# Minibinder designs against a YhcH/YjgK/YiaL family protein

The target is a YhcH/YjgK/YiaL family protein from Photobacterium; the sequence used here may be one domain of it. The binder is a 91-residue helical minibinder. Every structure and every binding outcome on this page is computed, and nothing has been measured in the lab.

Target sequence: MIFGEIKQPLHALPMAFQKAITFINTHDMAQLENGRYEIDGDRMFANVMSFETQAAAAKQGEVHQQYIDFQYLISGEERIDVSLNLTDCIPATDYDHDNDFALVETMPNTSSLLLKPGMFLAIFPQQPHKPGCVVTTPMMIKKVVIKIHQQCLV

Starting design: MERFFAARGLSPREERLRRLFERHLRARLSDAETEALLRKIARDPRYRAAARQTFRGILEGLEGNPRASPSSLFDAAYTELRRRVRELEAQ

This is the structural model for those sequences.
Amino acid sequence: MIFGEIKQPLHALPMAFQKAITFINTHDMAQLENGRYEIDGDRMFANVMSFETQAAAAKQGEVHQQYIDFQYLISGEERIDVSLNLTDCIPATDYDHDNDFALVETMPNTSSLLLKPGMFLAIFPQQPHKPGCVVTTPMMIKKVVIKIHQQCLV
Amino acid sequence: MERFFAARGLSPREERLRRLFERHLRARLSDAETEALLRKIARDPRYRAAARQTFRGILEGLEGNPRASPSSLFDAAYTELRRRVRELEAQ
Repeated sequence: MIFGEIKQPLHALPMAFQKAITFINTHDMAQLENGRYEIDGDRMFANVMSFETQAAAAKQGEVHQQYIDFQYLISGEERIDVSLNLTDCIPATDYDHDNDFALVETMPNTSSLLLKPGMFLAIFPQQPHKPGCVVTTPMMIKKVVIKIHQQCLV
Repeated sequence: MERFFAARGLSPREERLRRLFERHLRARLSDAETEALLRKIARDPRYRAAARQTFRGILEGLEGNPRASPSSLFDAAYTELRRRVRELEAQ
């Protein structure tokens, strides 16, 4: 996974991540309506959404097999719990091929990342994560998740 | 009877999503809150409509965006359901 700020990107980022950063930098993200936006057809697209954060204990984690999550916080504050791999994770569902996900019941050995507006977290396939967690108290957040097909990294 | 959302007319994929979202709700609500909300849905068409509109929003969200994150989509639906319920209780 890669954790960074949009205004101070790492120079060694793959071109697919630079394309995602360009999308964010060329749109007024605060005013952009919630919904899906194509960047490169089905290989890369953005999901803009708003919701209230929830306690981490009340949420299930998720994992993907085909798409990288480029998660960017537009407003509010968000905790994202992550694991580097599936070791000791207990699956809650089978893999859904149509939607590219499985839910996990438990995520042992997690790390917690606190996002402020302007921060991004890139999460790779096979890395369980629990986004949308409360930092201090439940609050409304706005975020974009840019889905990047792993083939874009070749 | 013990469902937040009607199951009739759903495809197998939609029924799976209905079940996953009901698990999501039950994980966030106490047993008392669950019972109270289910009772209101059974007795009051306004609460039933709020629940149905929330689930329909999930289905429409995935139809237009089949690879949307389920956790974020369920969080958005939960947020909207709570907002609608608060509005009904304020009337």

## The starting design and how it sits

The binder lies across a mostly β-strand face of the target, using helix 1, helix 4 and the loop before helix 4.

On helix 1, the binder's R13 hydrogen-bonds to the target's N99, L20 packs on L103, and R23 forms a salt bridge with E105. R28 packs on Q54 and A58 but sits close to K59, which is also positively charged. In the loop, the binder's N65, R67 and S69 meet the target's R36, N47, F45, Y67 and E62. On helix 4, P70 packs on F101, S72 on M49 and F51, and Y78 on Q54. D75 pairs with K59, while T79 packs on F51 and M140 and hydrogen-bonds to the backbone of E52.

## L17Y/A76Q/E87A

This design makes one swap on helix 1 and two on helix 4. Predicted binding is stronger, and all three swaps join the baseline.

L17 has no steady contact with the target. Y17 packs on the target's F101 and hydrogen-bonds to D96 and N99. A76 only grazes S50 and F51, whereas Q76 packs on M49 and F51 and its side chain hydrogen-bonds to the backbone of S50. Position 87 touches nothing before or after. The binder's R13 loses its hydrogen bond to N99. A likely reason for the gain is that two small or idle contacts become larger ones that mix packing with polar bonds, though the design doesn't separate Y17 from Q76.

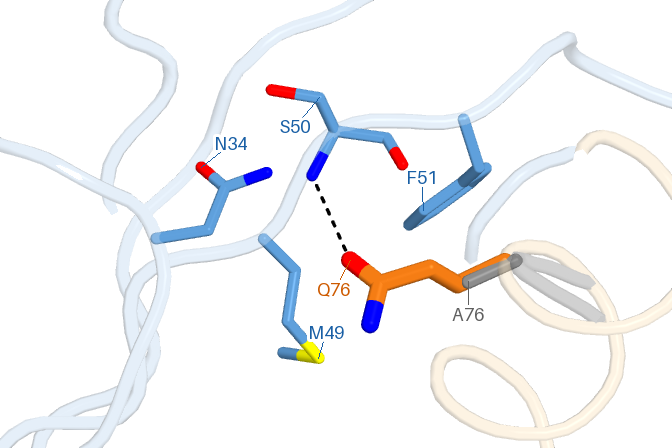
Close-up of A76Q, with the old side chain in gray, the new one in orange and the target's N34, M49, S50 and F51 in blue. Here and below, any dashes link polar atoms that lie close in one sampled model; the text follows the consensus of the predictions, so the two can differ.

## S72D/E89D

Both swaps are on helix 4. The pair is predicted to be advantageous, and both are carried forward.

S72 packs on the target's M49 and F51. D72 keeps that packing and adds a salt bridge with K143, at the cost of sitting near the like-charged E78. Position 89 has no steady contact either way. The new pairing of opposite charges at K143 probably outweighs the crowding with E78, but E89D was not tested apart from it.

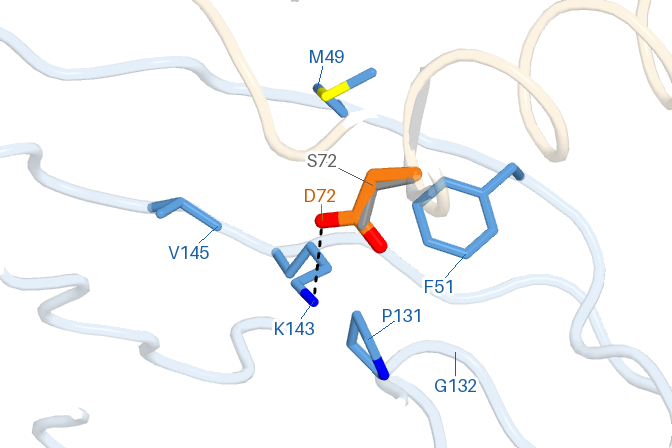
Close-up of S72D with the target's M49, F51, P131, G132, K143 and V145.

## R28S/L62D/P70L

The swaps fall on helix 1, helix 3 and the start of helix 4. Together they are computed to be highly unfavorable, so the baseline is unchanged.

R28 packs on the target's Q54 and A58 and hydrogen-bonds to the backbone of A58; S28 keeps only a hydrogen bond to Q54. L62 offers a backbone hydrogen bond to N99, which D62 loses. P70 packs on E62, F101 and L103, while L70 holds only F101. Contact shrinks at all three positions, which may explain the size of the drop, but the share of each is unknown.

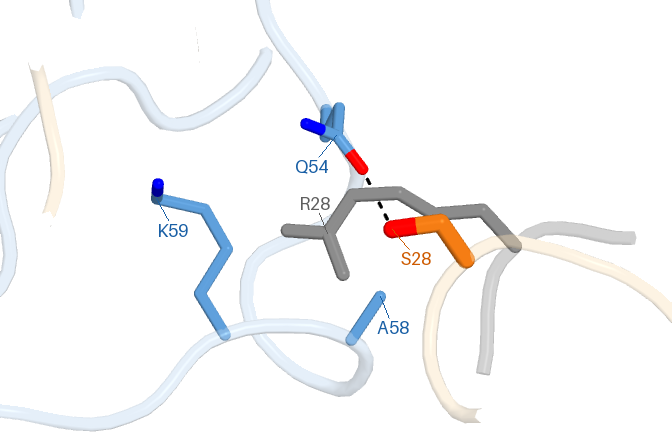
Close-up of R28S with the target's Q54, A58 and K59.

## R23K/E63R

One swap is on helix 1, the other on helix 3. This design is expected to be a weaker binder, and neither swap is kept.

R23 forms a salt bridge with the target's E105. K23 has the same charge but doesn't make that bridge in the model, and packs on Q60 instead. Position 63 has no steady contact before or after. Losing the E105 pairing is the plainest explanation, although E63R also changes a charge and can't be ruled out.

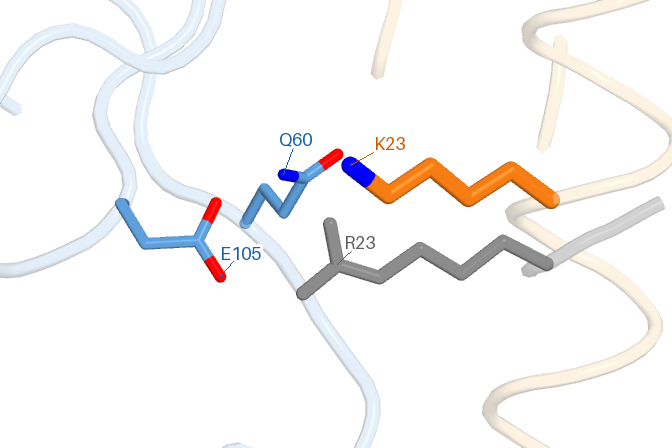
Close-up of R23K with the target's Q60 and E105.

## Y17K/R28A/Q76N

Two swaps are on helix 1 and one is on helix 4. The combination is predicted to be severely damaging, and the baseline stands.

K17 trades the tyrosine's hydrogen bond to the target's D96 for a salt bridge, but gives up the packing on F101. A28 barely reaches Q54 and A58. N76, shorter than glutamine, only brushes S50 and F51, where Q76 packs on M49 and F51. A few new contacts appear elsewhere on helix 1, including R23 with the backbone of A92. They don't compensate, perhaps because packing is lost at all three swapped positions.

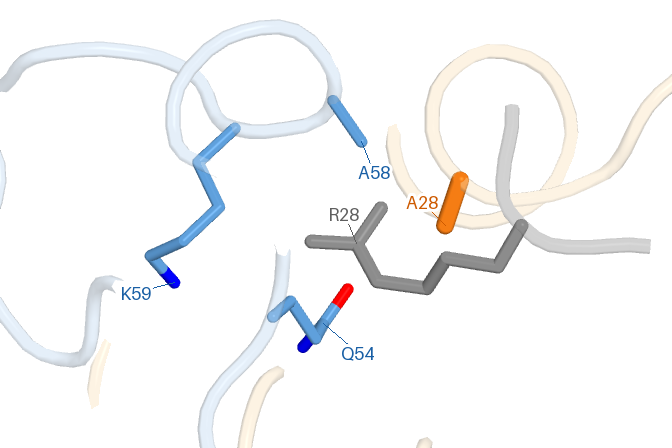
Close-up of R28A with the target's Q54, A58 and K59.

## G64L/D72W

G64 is at the end of helix 3, D72 on helix 4. Predicted binding is weaker, and both swaps are dropped.

D72 packs on the target's M49, F51 and K143 and forms the salt bridge with K143. W72 packs on N47 and M49 instead, with no charge to offer the lysine. L64 barely touches R36, where G64 touches nothing. The lost charge pairing is a reasonable cause, with G64L as a possible contributor.

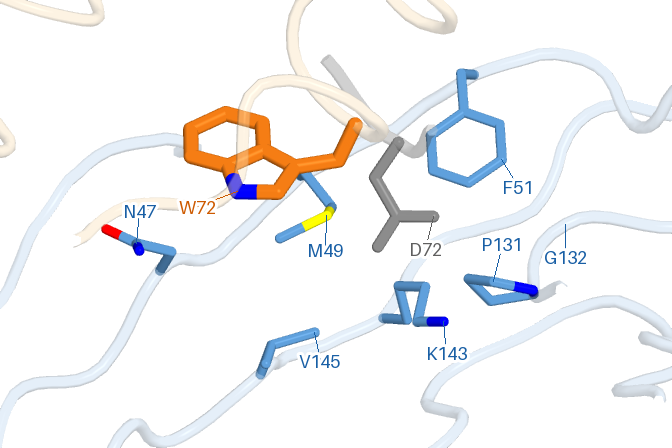
Close-up of D72W with the target's N47, M49, F51, P131, G132, K143 and V145.

## L20E/L62R/F74L/T79R

This design changes two positions on helices 1 and 3 and two on helix 4. It is expected to be a far weaker binder, and the baseline holds.

In the baseline, L20 packs on the target's T93 and L103, L62 gives a backbone hydrogen bond to N99, and F74 lightly touches L103. T79 packs on F51 and M140 and hydrogen-bonds to the backbone of E52. The model of the variant is too uncertain to say what replaces these contacts. Putting charge at positions 20 and 79, which pack against greasy residues, is a plausible problem, but four swaps at once leave the cause open.

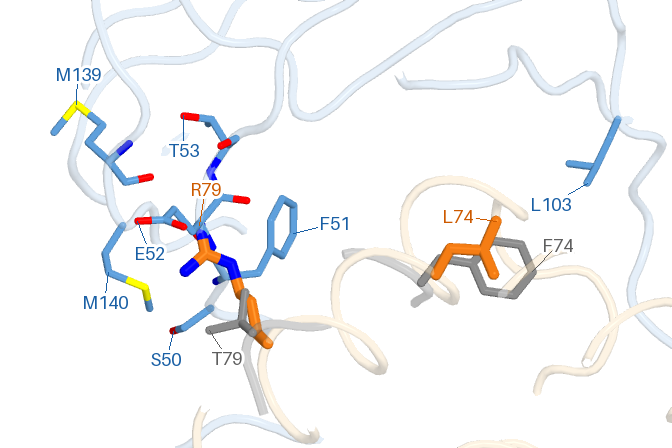
Close-up of T79R and F74L, the variant laid onto the earlier design's pose, with the target's S50, F51, E52, T53, L103, M139 and M140.

## A27V/D72Y

A27 is on helix 1, D72 on helix 4. The pair is predicted to be harmful, and the baseline stays put.

V27 packs on the target's A58, which A27 only grazes. Y72 packs on M49 but loses F51, K143 and the salt bridge. As with tryptophan at this position, an uncharged ring can't replace aspartate's pairing with K143, and that probably outweighs the small gain at position 27.

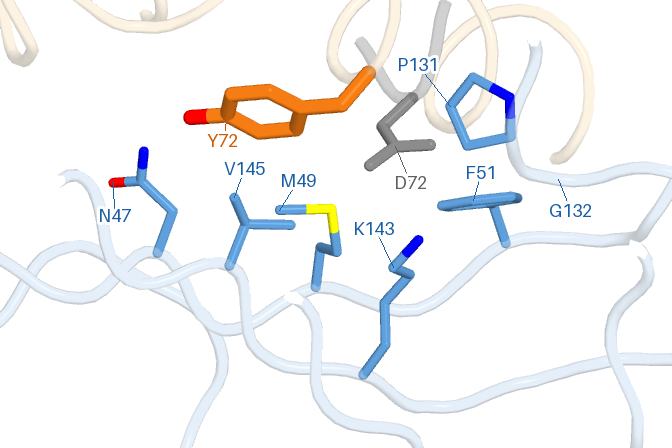
Close-up of D72Y with the target's N47, M49, F51, P131, G132, K143 and V145.

## Y17N/P70Y

These swaps sit on helix 1 and at the start of helix 4. The design is computed to be unfavorable, and neither swap is adopted.

N17 is left just touching the target's D96, without the tyrosine's packing on F101. Y70 still packs on F101 but no longer on E62 or L103. The binder's L20 moves onto F101, which doesn't make up the difference. Asparagine has no aromatic ring to lay on F101, a likely part of the loss.

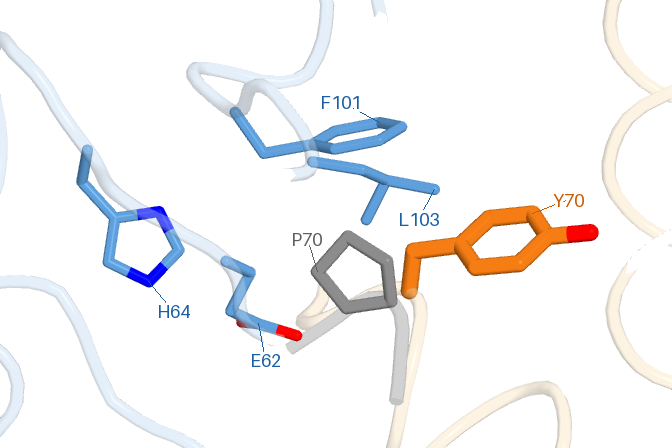
Close-up of P70Y with the target's E62, H64, F101 and L103.

## A27L/P66H

One swap is on helix 1 and the other in the loop before helix 4. Predicted binding is stronger, and both swaps enter the baseline.

L27 packs on the target's A58 and Q60, where A27 barely meets A58. At position 66 the backbone already hydrogen-bonds to R36; with histidine it also bonds to N47, and the residue packs on R36. Both positions gain contact, which fits the result, but they can't be ranked against each other.

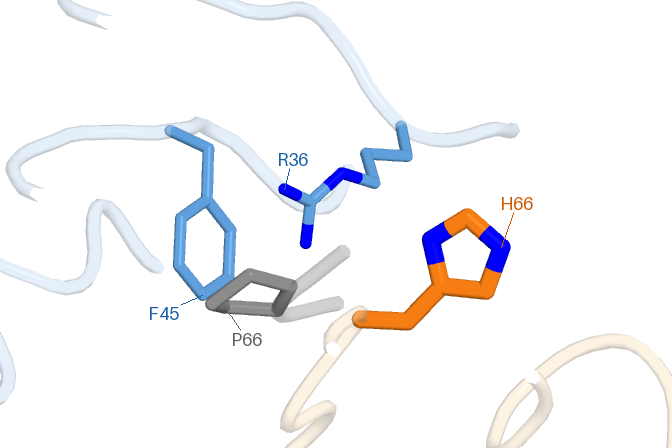
Close-up of P66H, the old binder laid onto the new pose, with the target's R36 and F45.

## R23H/L27I/R28T/P70K

Three swaps are on helix 1 and one is on helix 4. Together they are predicted to be strongly damaging, and the baseline is kept.

H23 hydrogen-bonds to the target's Q60 but loses the salt bridge with E105. I27 packs on Q60 and no longer on A58. T28 barely touches Q54 and A58, where R28 packs on Q54. K70 keeps F101 and adds N99. A new salt bridge from the binder's R16 to D96 doesn't rescue the design. The lost E105 pairing echoes the result with lysine at 23, but it can't be singled out.

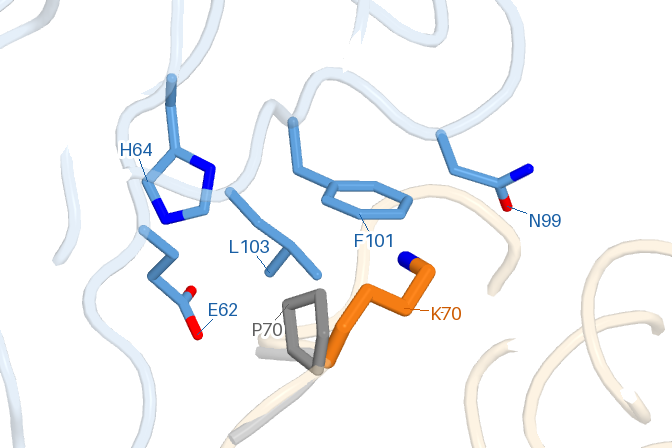
Close-up of P70K with the target's E62, H64, N99, F101 and L103.

## R13Q/H66F/D75Y

The swaps are on helix 1, in the loop and on helix 4. This design is expected to be a much weaker binder, so nothing carries over.

In the baseline, R13 barely touches the target's N99, H66 packs on R36 and makes backbone hydrogen bonds to R36 and N47, and D75 packs on F51 and pairs with K59. The variant's model is too uncertain to read new contacts from. Tyrosine has no negative charge for K59, so the loss of that salt bridge is a fair suspect.

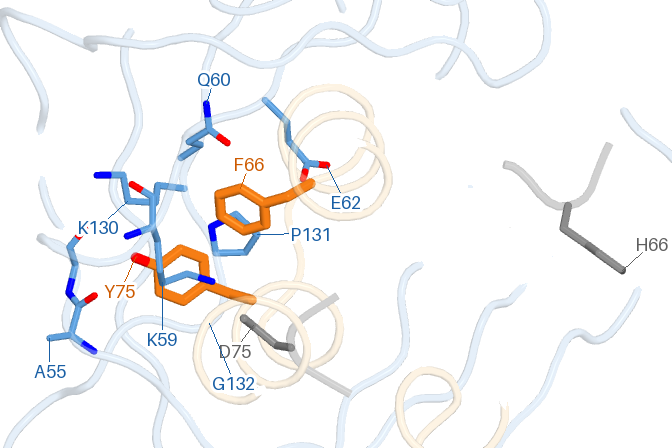
Close-up of D75Y and H66F, the variant laid onto the earlier design's pose, with the target's A55, A56, K59, Q60, E62, K130, P131 and G132.

## L73N/T79S

Both swaps are on helix 4. Predicted binding is weaker, and the baseline remains.

S79 still packs on the target's F51 and hydrogen-bonds to the backbone of E52, but loses M140. Position 73 barely touches M49 with either residue. New salt bridges from the binder's R13 and R16 to D98 and D96 don't offset the change. Serine lacks threonine's methyl group, which may account for the lost packing on M140.

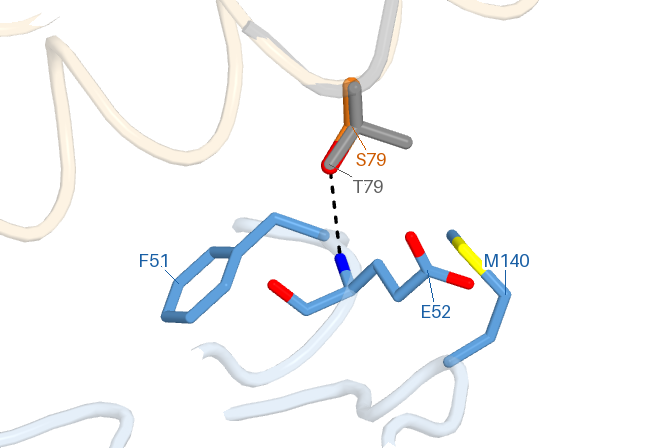
Close-up of T79S with the target's F51, E52 and M140.

## R28V/D31E/I58L/Y78F

The swaps run from helix 1 through helices 2 and 3 to helix 4. They are predicted to be helpful together, and all four join the baseline.

V28 keeps the packing on the target's Q54 and removes a positive charge from beside K59. Serine, alanine and threonine remove that charge too, but none of them packs on Q54. F78 packs on Q54 just as Y78 does, and positions 31 and 58 have no steady contact. Relief of the repulsion at K59 with packing retained is a plausible reason, though the four swaps are not separated.

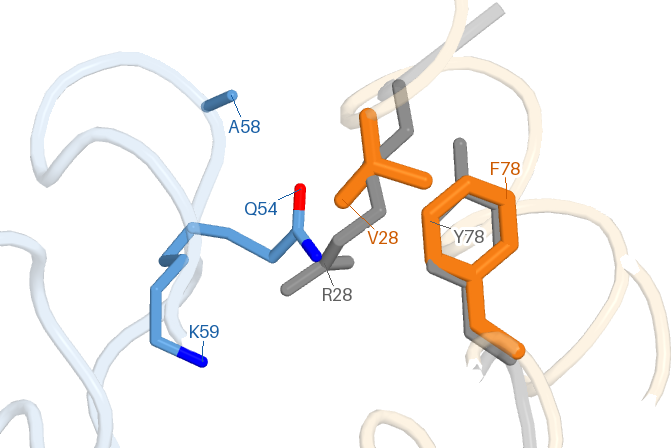
Close-up of R28V and Y78F with the target's Q54, A58 and K59.

## L20W/D75L

L20 is on helix 1, D75 on helix 4. The pair is computed to be highly unfavorable, and the baseline is unchanged.

W20 packs on the target's T93, F101 and L103, more than L20, which holds F101 alone. L75 packs on F51, Q54 and G132 but gives up the salt bridge with K59. More packing at both positions comes with a much worse prediction, so the lost charge pairing is a likely factor, and the bulk of tryptophan may be another.

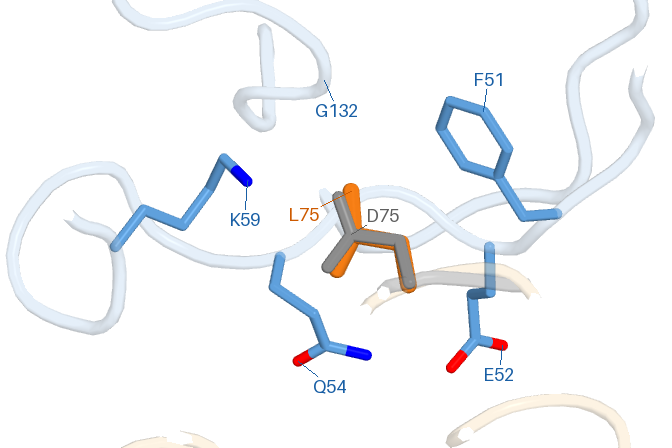
Close-up of D75L with the target's F51, E52, Q54, K59 and G132.

## The final design

The best design is the baseline that R28V/D31E/I58L/Y78F completes. It is predicted to bind far more strongly than the starting design.

Final design: MERFFAARGLSPREERYRRLFERHLRLVLSEAETEALLRKIARDPRYRAAARQTFRGLLEGLEGNHRASPSDLFDQAFTELRRRVRALDAQ

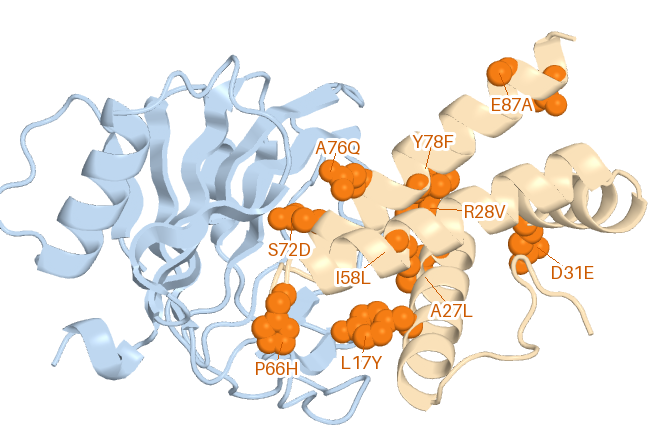
The whole final complex, with the target in pale blue, the binder in pale orange and the side chains that differ from the start as orange spheres.

## What this target wants from a binder

The predictions favor a binder that matches the target's charges while packing on its greasy strand residues. On helix 4, position 72 wants an acid for K143: aspartate came in with a gain, and both aromatic replacements went with losses. Position 75 also wants its acid, for K59. On helix 1, position 23 favors arginine, since designs with lysine or histidine lose the E105 salt bridge and do worse.

Position 17 suits tyrosine, which combines packing on F101 with hydrogen bonds. Position 76 suits glutamine, long enough to pack on M49 and F51, and position 79 suits threonine. Position 27 favors leucine, and position 28 a small greasy side chain that packs on Q54 without adding positive charge near K59. Proline at 70 is the safest choice, as leucine, tyrosine and lysine all appear only in weaker designs.

What to avoid is trading a salt bridge for extra packing, shortening side chains that reach the strands, and putting charge where the binder meets greasy residues. Most of these swaps were tested in company, so each lesson is a lean in the predictions, not an isolated effect.